# Side-chain substitutions in a minibinder against an XRE family regulator

The site on this XRE family transcriptional regulator from Allomeiothermus silvanus posed a problem of mixed chemistry. Its helices displayed aromatic and aliphatic side chains beside acidic and basic ones, so a binder had to cover nonpolar surface while accommodating groups that normally face water.

Target sequence: MYTMAASAGQIEYHFGKFLRHIREKYKFTQEDVARIIDKSTAYVSNAENGKLGADKIAAIIEAFIDHFLS

Starting minibinder, 82 residues: SRAERNAALLRAIVRPLSDFLDEIIEQSGGSPEGRAVVRFFIDAMVRQLVKKGRTDLLSPLTPEQQAVAREVVPEARAELAA

Modelled complex:
């Protein structure tokens, strides 16, 4: 099992993988994502690597929706 | 228009999100923990879409995922009205 372990960080881990997958699918850079959510590229990198807490992940989801529906 | 293109893009992202949520359930064997993770993502997305009046963008979700979203919608509307 290659990293899908049930742990306290499951939300963070899954979101990081999804964010990277979508970013690469649409050929966005981390800088593009950072601009969309009004954060630094380091913040985006941390999110993709599962280093941000669940509360910050919810805020990223909200910021994406705000950006595209504004 | 830009607004139509942006909404279409967001809807297009919901489709692979739905697939990803299903994978979480499958890999967890349908465990309560896996379902809680799925609920977290649906909850965050639905709450914001209710605020924007665009829950129509949830149509790519599977029927099971839409059932979870329907549980969240009344809670989100109550919060918005408060």
């Amino acid at each position: 099992m290659y990293t899908m372990a049930a742990s306290a960080g499951q939300i963070e881990y899954h979101f990081g993988k999804f964010l990277r997958h979508i970013r690469e699918k649409y050929k966005f850079t981390q800088e593009d994502v950072a601009r969309i959510i009004d954060k630094s590229t380091a913040y985006v990198s941390n999110a993709e690597n599962g280093k941000l807490g669940a509360d910050k992940i919810a805020a990223i989801i909200e910021a994406f929706i705000d950006h595209f529906l504004s | 228009s830009r607004a139509e293109r942006n909404a279409a893009l967001l809807r297009a992202i919901v489709r692979p999100l739905s697939d990803f949520l299903d994978e979480i359930i499958e890999q967890s064997g349908g465990s309560p923990e896996g379902r809680a993770v799925v609920r977290f993502f649906i909850d965050a997305m639905v709450r914001q879409l209710v605020k924007k009046g665009r829950t129509d963008l949830l149509s790519p979700l599977t029927p099971e995922q839409q059932a979870v979203a329907r549980e969240v919608v009344p809670e989100a509307r109550a919060e918005l009205a408060a």

In the starting model, binder helix 1 ran from target F68 past Y26 and F18 to H14, while helix 2 extended from target Q10 and I11 to D66 and L69. All structures were predictions, and effects on binding were inferred by scoring the modelled interfaces, not measured. Each round was built on, and compared with, the best design so far.

## Contacts around target H14, A58 and D66

In round 1, I24V+F40Y came out behind in the prediction. The shorter valine lost the hold that binder I24 had on target H14. Binder F40 had rested against target I11, A54, I57 and A58, whereas tyrosine kept only A58 and hydrogen-bonded to the backbone of target D55. Both substitutions gave up packing, so either could have been responsible, and neither was kept.

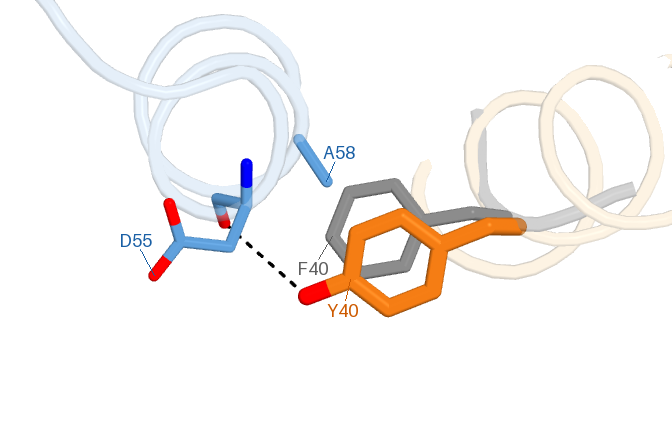
F40Y beside target D55 and A58, with the old binder laid onto the new pose (old side chain gray, new one orange, target residues blue). Throughout, dashed lines are the polar contacts of just the one model drawn; a bond that most other predictions lack is treated as absent in the text.

Round 2 tested Q48R, which was predicted to be harmless but brought no advantage. Like glutamine, arginine lay against target E62 and I65, and it turned the hydrogen bond with target D66 into a salt bridge. Binder A36 and V37 also reached target A6 and H14, respectively. Exchanging one polar interaction for another may have gained little, and Q48 stayed.

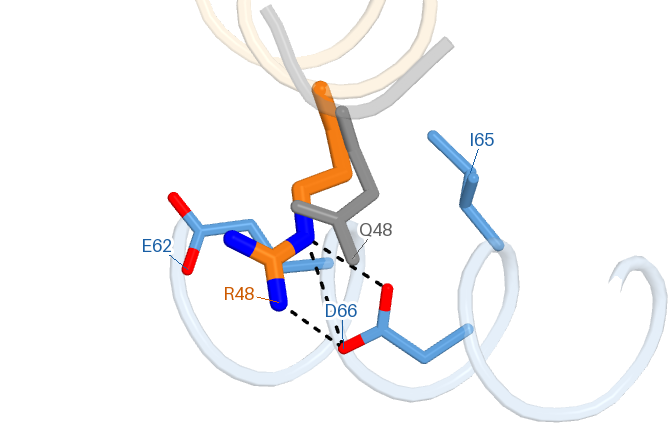
Q48R with target E62, I65 and D66.

F20H, in round 3, was predicted to bind better and was carried forward. Phenylalanine at this helix 1 position had contacted target H14 and F18. Histidine remained against F18 and formed a hydrogen bond to the backbone of H14. A smaller, more polar side chain may have suited this spot, although the round did not separate that effect from the hydrogen bond itself.

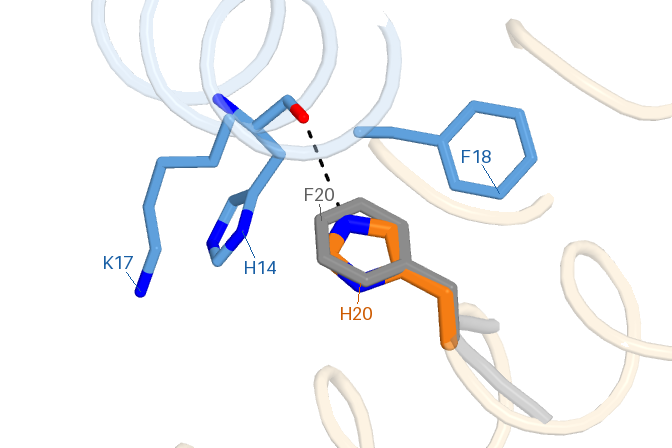
F20H with target H14, K17 and F18.

## The surface spanning target F15, F18 and I65

Round 4 introduced F41N+R54F, which was far inferior by the score. Binder F41, on helix 2, had nestled among target I11, H14 and F15, and the binder's loop residue R54 had touched target L69. The variant could not be placed reliably on the target, so its contacts were unknown. Replacing a well-packed ring with a small amide was a plausible cause, but R54F was not tested alone.

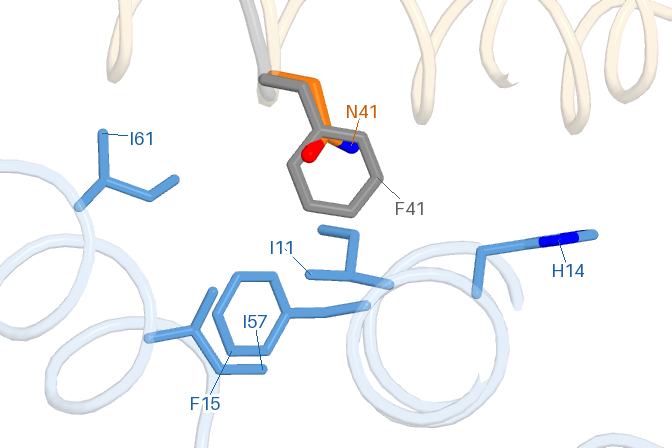
F41N laid onto the earlier design's pose, with target I11, H14, F15, I57 and I61.

The single substitution L17E, in round 5, was computed to be strongly unfavorable. Binder L17, on helix 1, had leaned on the ring of target F18, and with glutamate the prediction gave no trustworthy binding arrangement. A carboxylate at this position would probably have had to shed water against a nonpolar surface that offered no compensating charge.

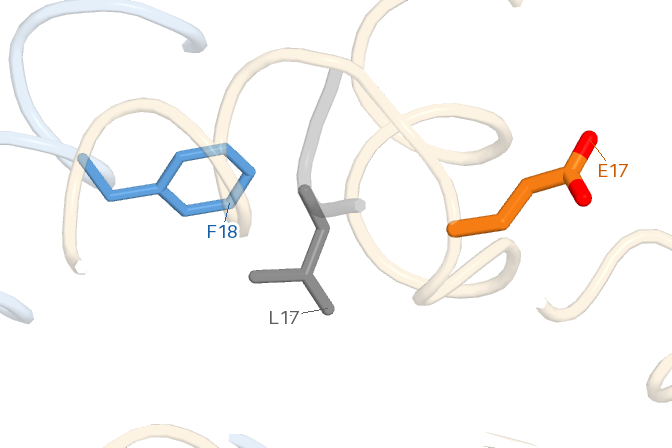
L17E laid onto the earlier design's pose, with target F18.

In round 6, F40Y+L49E fell far behind in the prediction. On helix 2, F40 had covered target I11, A54, I57 and A58, and L49 had met target I65. The variant's position was too uncertain to assign contacts. F40Y had also appeared in the milder setback of round 1, which suggested an added penalty for a charge beside I65, but neither substitution was isolated.

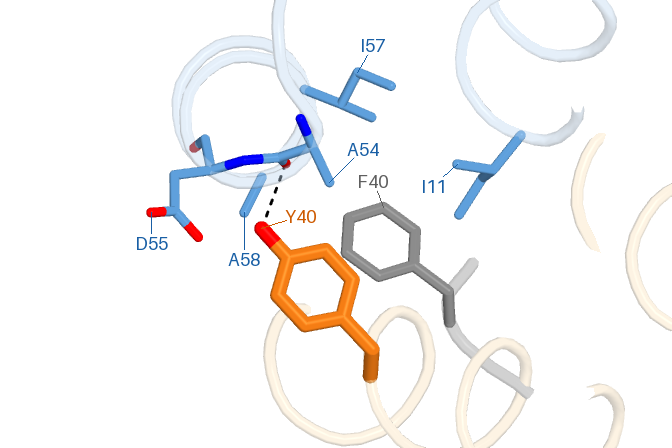
F40Y with target I11, A54, D55, I57 and A58.

## The region of target K25, Y26 and F68

Round 7 combined N6D+P16D on helix 1, and the pair was predicted to be helpful. Binder position 6 contacted target F68 before and after. P16 had touched target I22, whereas D16 lay against target F18 and K25, making a salt bridge with K25 and a hydrogen bond to target Y26. Binder L10 also gained packing against target I65. The complementary partners at position 16 offered the likelier explanation, and removing a helical proline may also have helped. Both substitutions joined F20H in the best design so far.

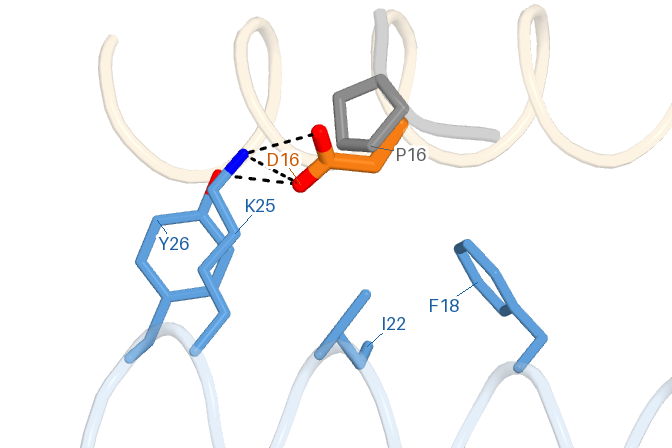
P16D with target F18, I22, K25 and Y26.

D6E+L49W, in round 8, was predicted to bind far worse. Binder E6 preserved the contact with target F68, but W49 lost the leucine's contact with target I65 and found no stable replacement. Binder L10 also lost packing against I65, as did binder F40 and A44 against target A58. These scattered losses suggested that the bulky tryptophan disturbed the seating of the helices, though a contribution from D6E was not excluded.

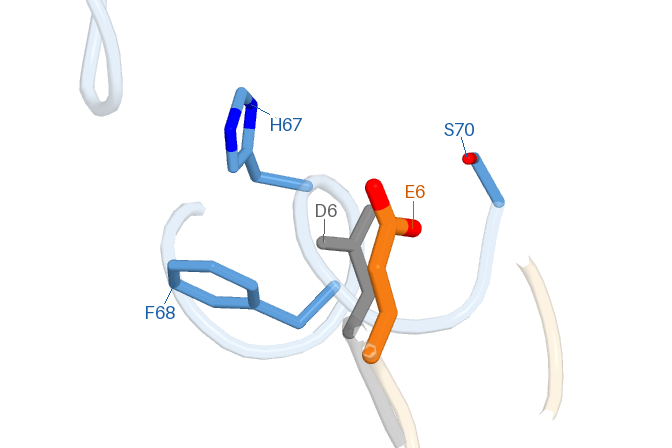
D6E with target H67, F68 and S70.

In round 9, A12V came out level in the prediction. Alanine on helix 1 had only grazed target Y26, and the larger valine made fuller contact with it. Meanwhile, packing was lost between binder D16 and target K25, and between binder F41 and target I61. The gain and losses may have cancelled, and A12 was retained.

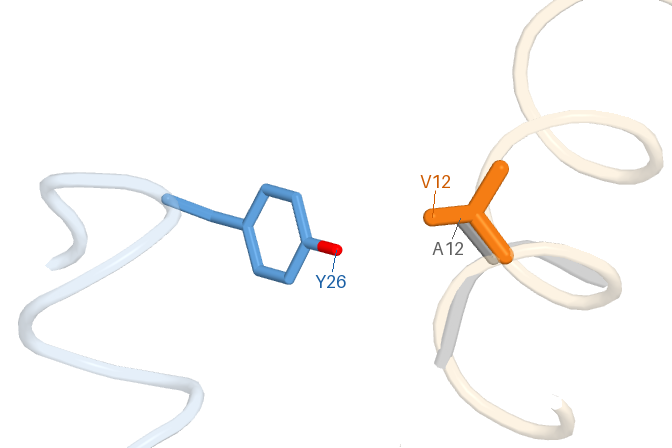
A12V with target Y26.

## Binder helices 1 and 2 along the target's aromatic residues

Round 10 tested I13N+F41Q, which was predicted to be harmful. Binder I13 had sat among target F18, Y26 and F64, and binder F41 among target I11, H14, F15 and I61. N13 only brushed its aromatic neighbors, and Q41 scarcely reached H14 and F15. New packing of binder D16 on target I22 and binder H20 on target H14 did not compensate. Both amides apparently covered nonpolar surface poorly, but their separate costs were unresolved.

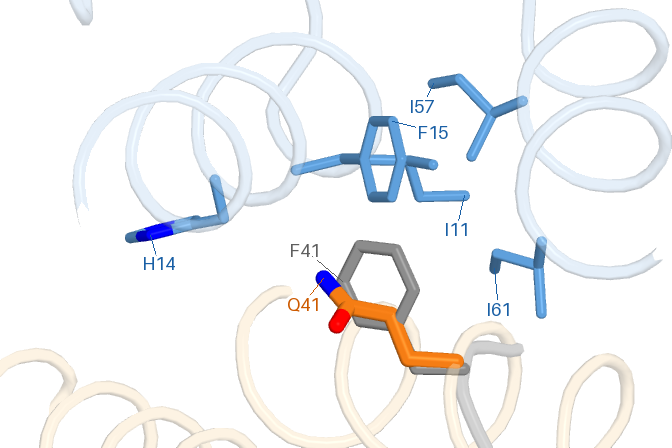
F41Q with target I11, H14, F15, I57 and I61.

D6L, in round 11, was computed to be roughly neutral and was not adopted. Leucine touched target F68 as aspartate had, while binder F41 lost its contact with target I61. A more hydrophobic side chain near the start of helix 1 thus brought no evident benefit, despite the neighboring ring.

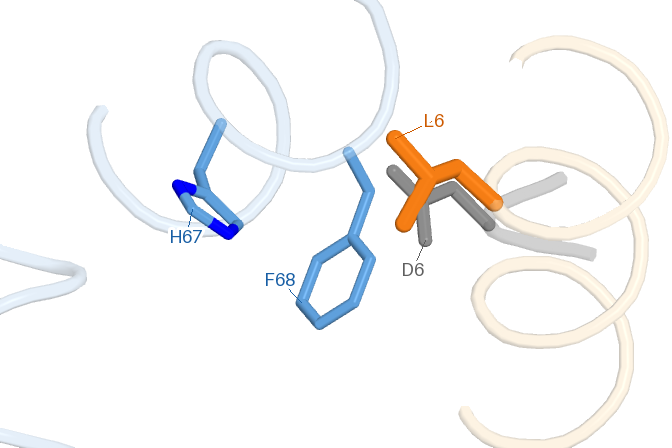
D6L with target H67 and F68.

In round 12, the helix 2 pair A36V+F41K proved far inferior by the score. Binder A36 had made only glancing contact with target S7, whereas F41 had occupied the patch formed by target I11, H14, F15 and I61. No dependable model of the complex emerged. A lysine charge in that largely nonpolar patch was the more likely cause, consistent with the other polar replacements of F41, although each had come with a second substitution.

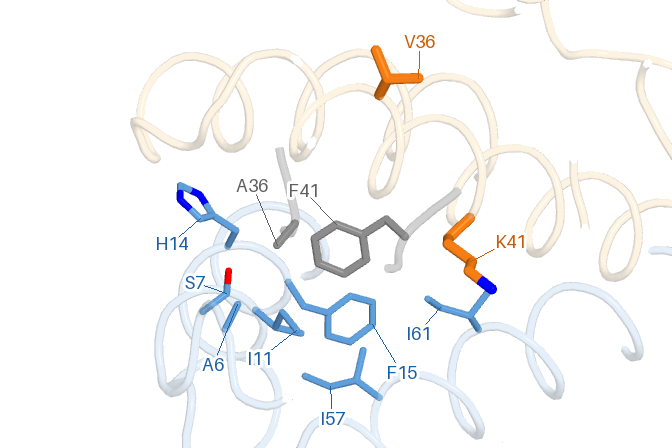
A36V+F41K laid onto the earlier design's pose, with target A6, S7, I11, H14, F15, I57 and I61.

Round 13 introduced A12S+H20A, and the variant was predicted to bind about as well as the best design so far. Binder S12 hydrogen-bonded to target Y26, while A20 still touched target F18 but lacked the histidine's bond to the target H14 backbone. Binder A36 gained contact with target A6, and binder F41 lost contact with H14. Either the new hydrogen bond offset the lost one, or the earlier gain from F20H owed more to removing phenylalanine. Neither substitution was kept.

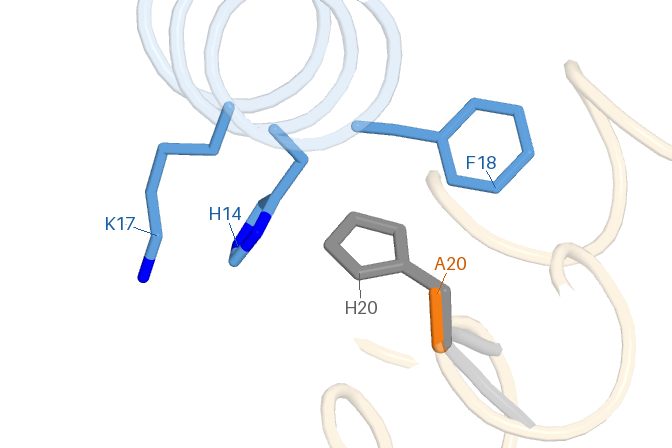
H20A with target H14, K17 and F18.

## Contacts near target I65, F68 and Y26

The reversion D6N, in round 14, made no appreciable difference to the prediction. Asparagine and aspartate both rested against target F68, and D6 remained in the design. Because this variant kept P16D without N6D, it indicated that P16D accounted for the improvement in round 7.

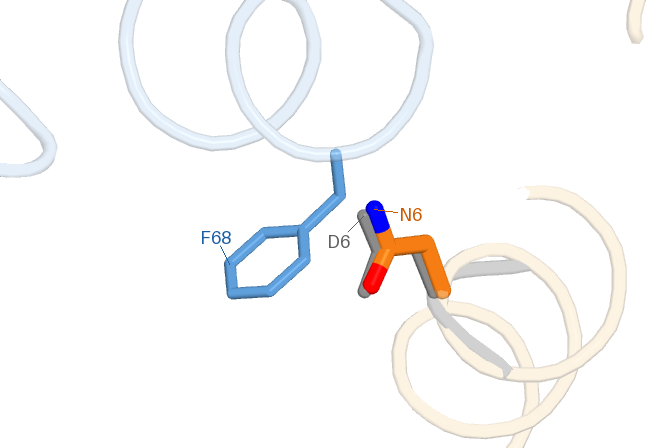
D6N with target F68.

In round 15, L49F was predicted to be harmless, with no gain to carry forward. Phenylalanine kept the leucine's contact with target I65 and extended to target L69. Binder L9 and L10 picked up target F28 and F64, respectively, but binder Q48 lost its hydrogen bond to target D66. Position 49 therefore accommodated an aromatic ring, which suggested that any difficulty with tryptophan lay in its greater size or different shape.

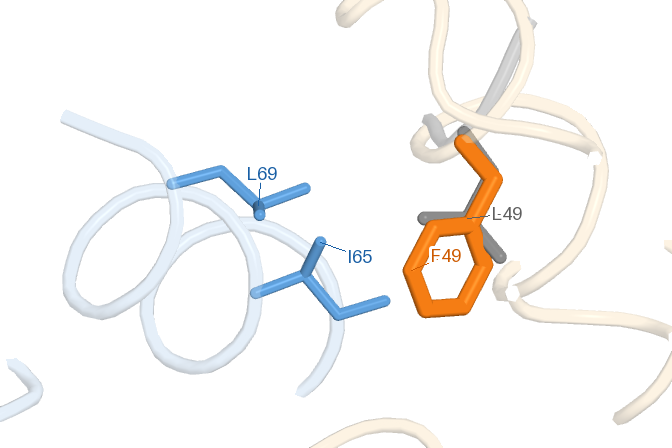
L49F with target I65 and L69.

L9M+I13E, in round 16, came out far behind in the prediction. Binder M9 preserved the leucine's contacts with target Y26 and F68. Binder E13 stayed against Y26, hydrogen-bonded to it and formed a salt bridge with target K25, but gave up the isoleucine's contacts with target F18 and F64. Binder D16 lost its packing on K25 and its bond to Y26, and binder L10 lost target F68. The glutamate appeared to compete with D16 while leaving aromatic surface uncovered, although it was not tested without L9M.

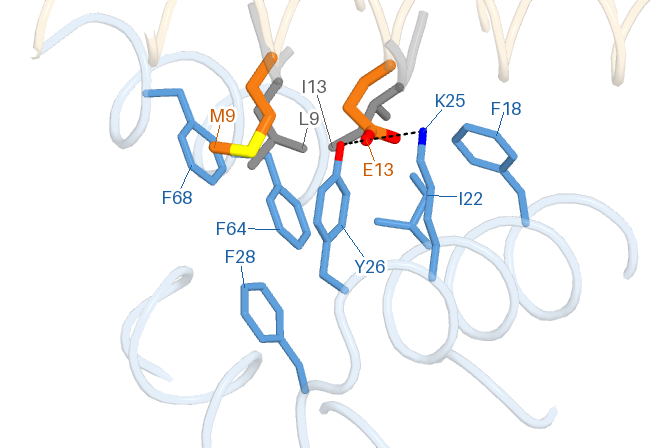
L9M+I13E with target F18, I22, K25, Y26, F28, F64 and F68.

## The interface as a whole

The best design overall carried N6D+P16D+F20H. It was far superior to the starting design by the score, and its interface was predicted with confidence.

Final sequence: SRAERDAALLRAIVRDLSDHLDEIIEQSGGSPEGRAVVRFFIDAMVRQLVKKGRTDLLSPLTPEQQAVAREVVPEARAELAA

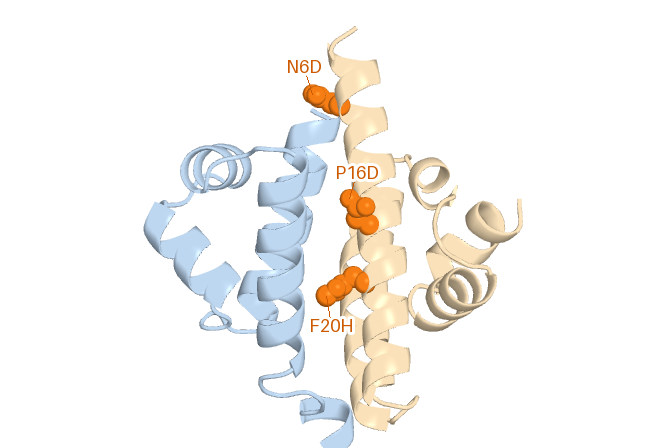
The whole final complex, with the target pale blue, the binder pale orange and side chains that differ from the start as orange spheres.

The predictions favored a nonpolar face spread over two binder helices. On helix 1, L9, L10, I13 and L17 covered target F18, Y26, F64, I65, F68 and L69. On helix 2, the rings of F40 and F41, with V37 and A44, covered the surface around target I11, F15, A58 and I61, while leucine or phenylalanine at binder position 49 met target I65.

Around that face, the models favored polar side chains with matching partners, most clearly aspartate at binder position 16 for target K25 and Y26. Histidine was preferred to phenylalanine at position 20, and binder Q48 (or arginine) and K52 engaged target D66. Binder positions 6 and 12 tolerated both polar and nonpolar residues. The predictions argued against a negative charge at binder position 17 and, on the weaker evidence of paired substitutions, against polar or charged residues at 13 and 41, glutamate or tryptophan at 49, and tyrosine at 40.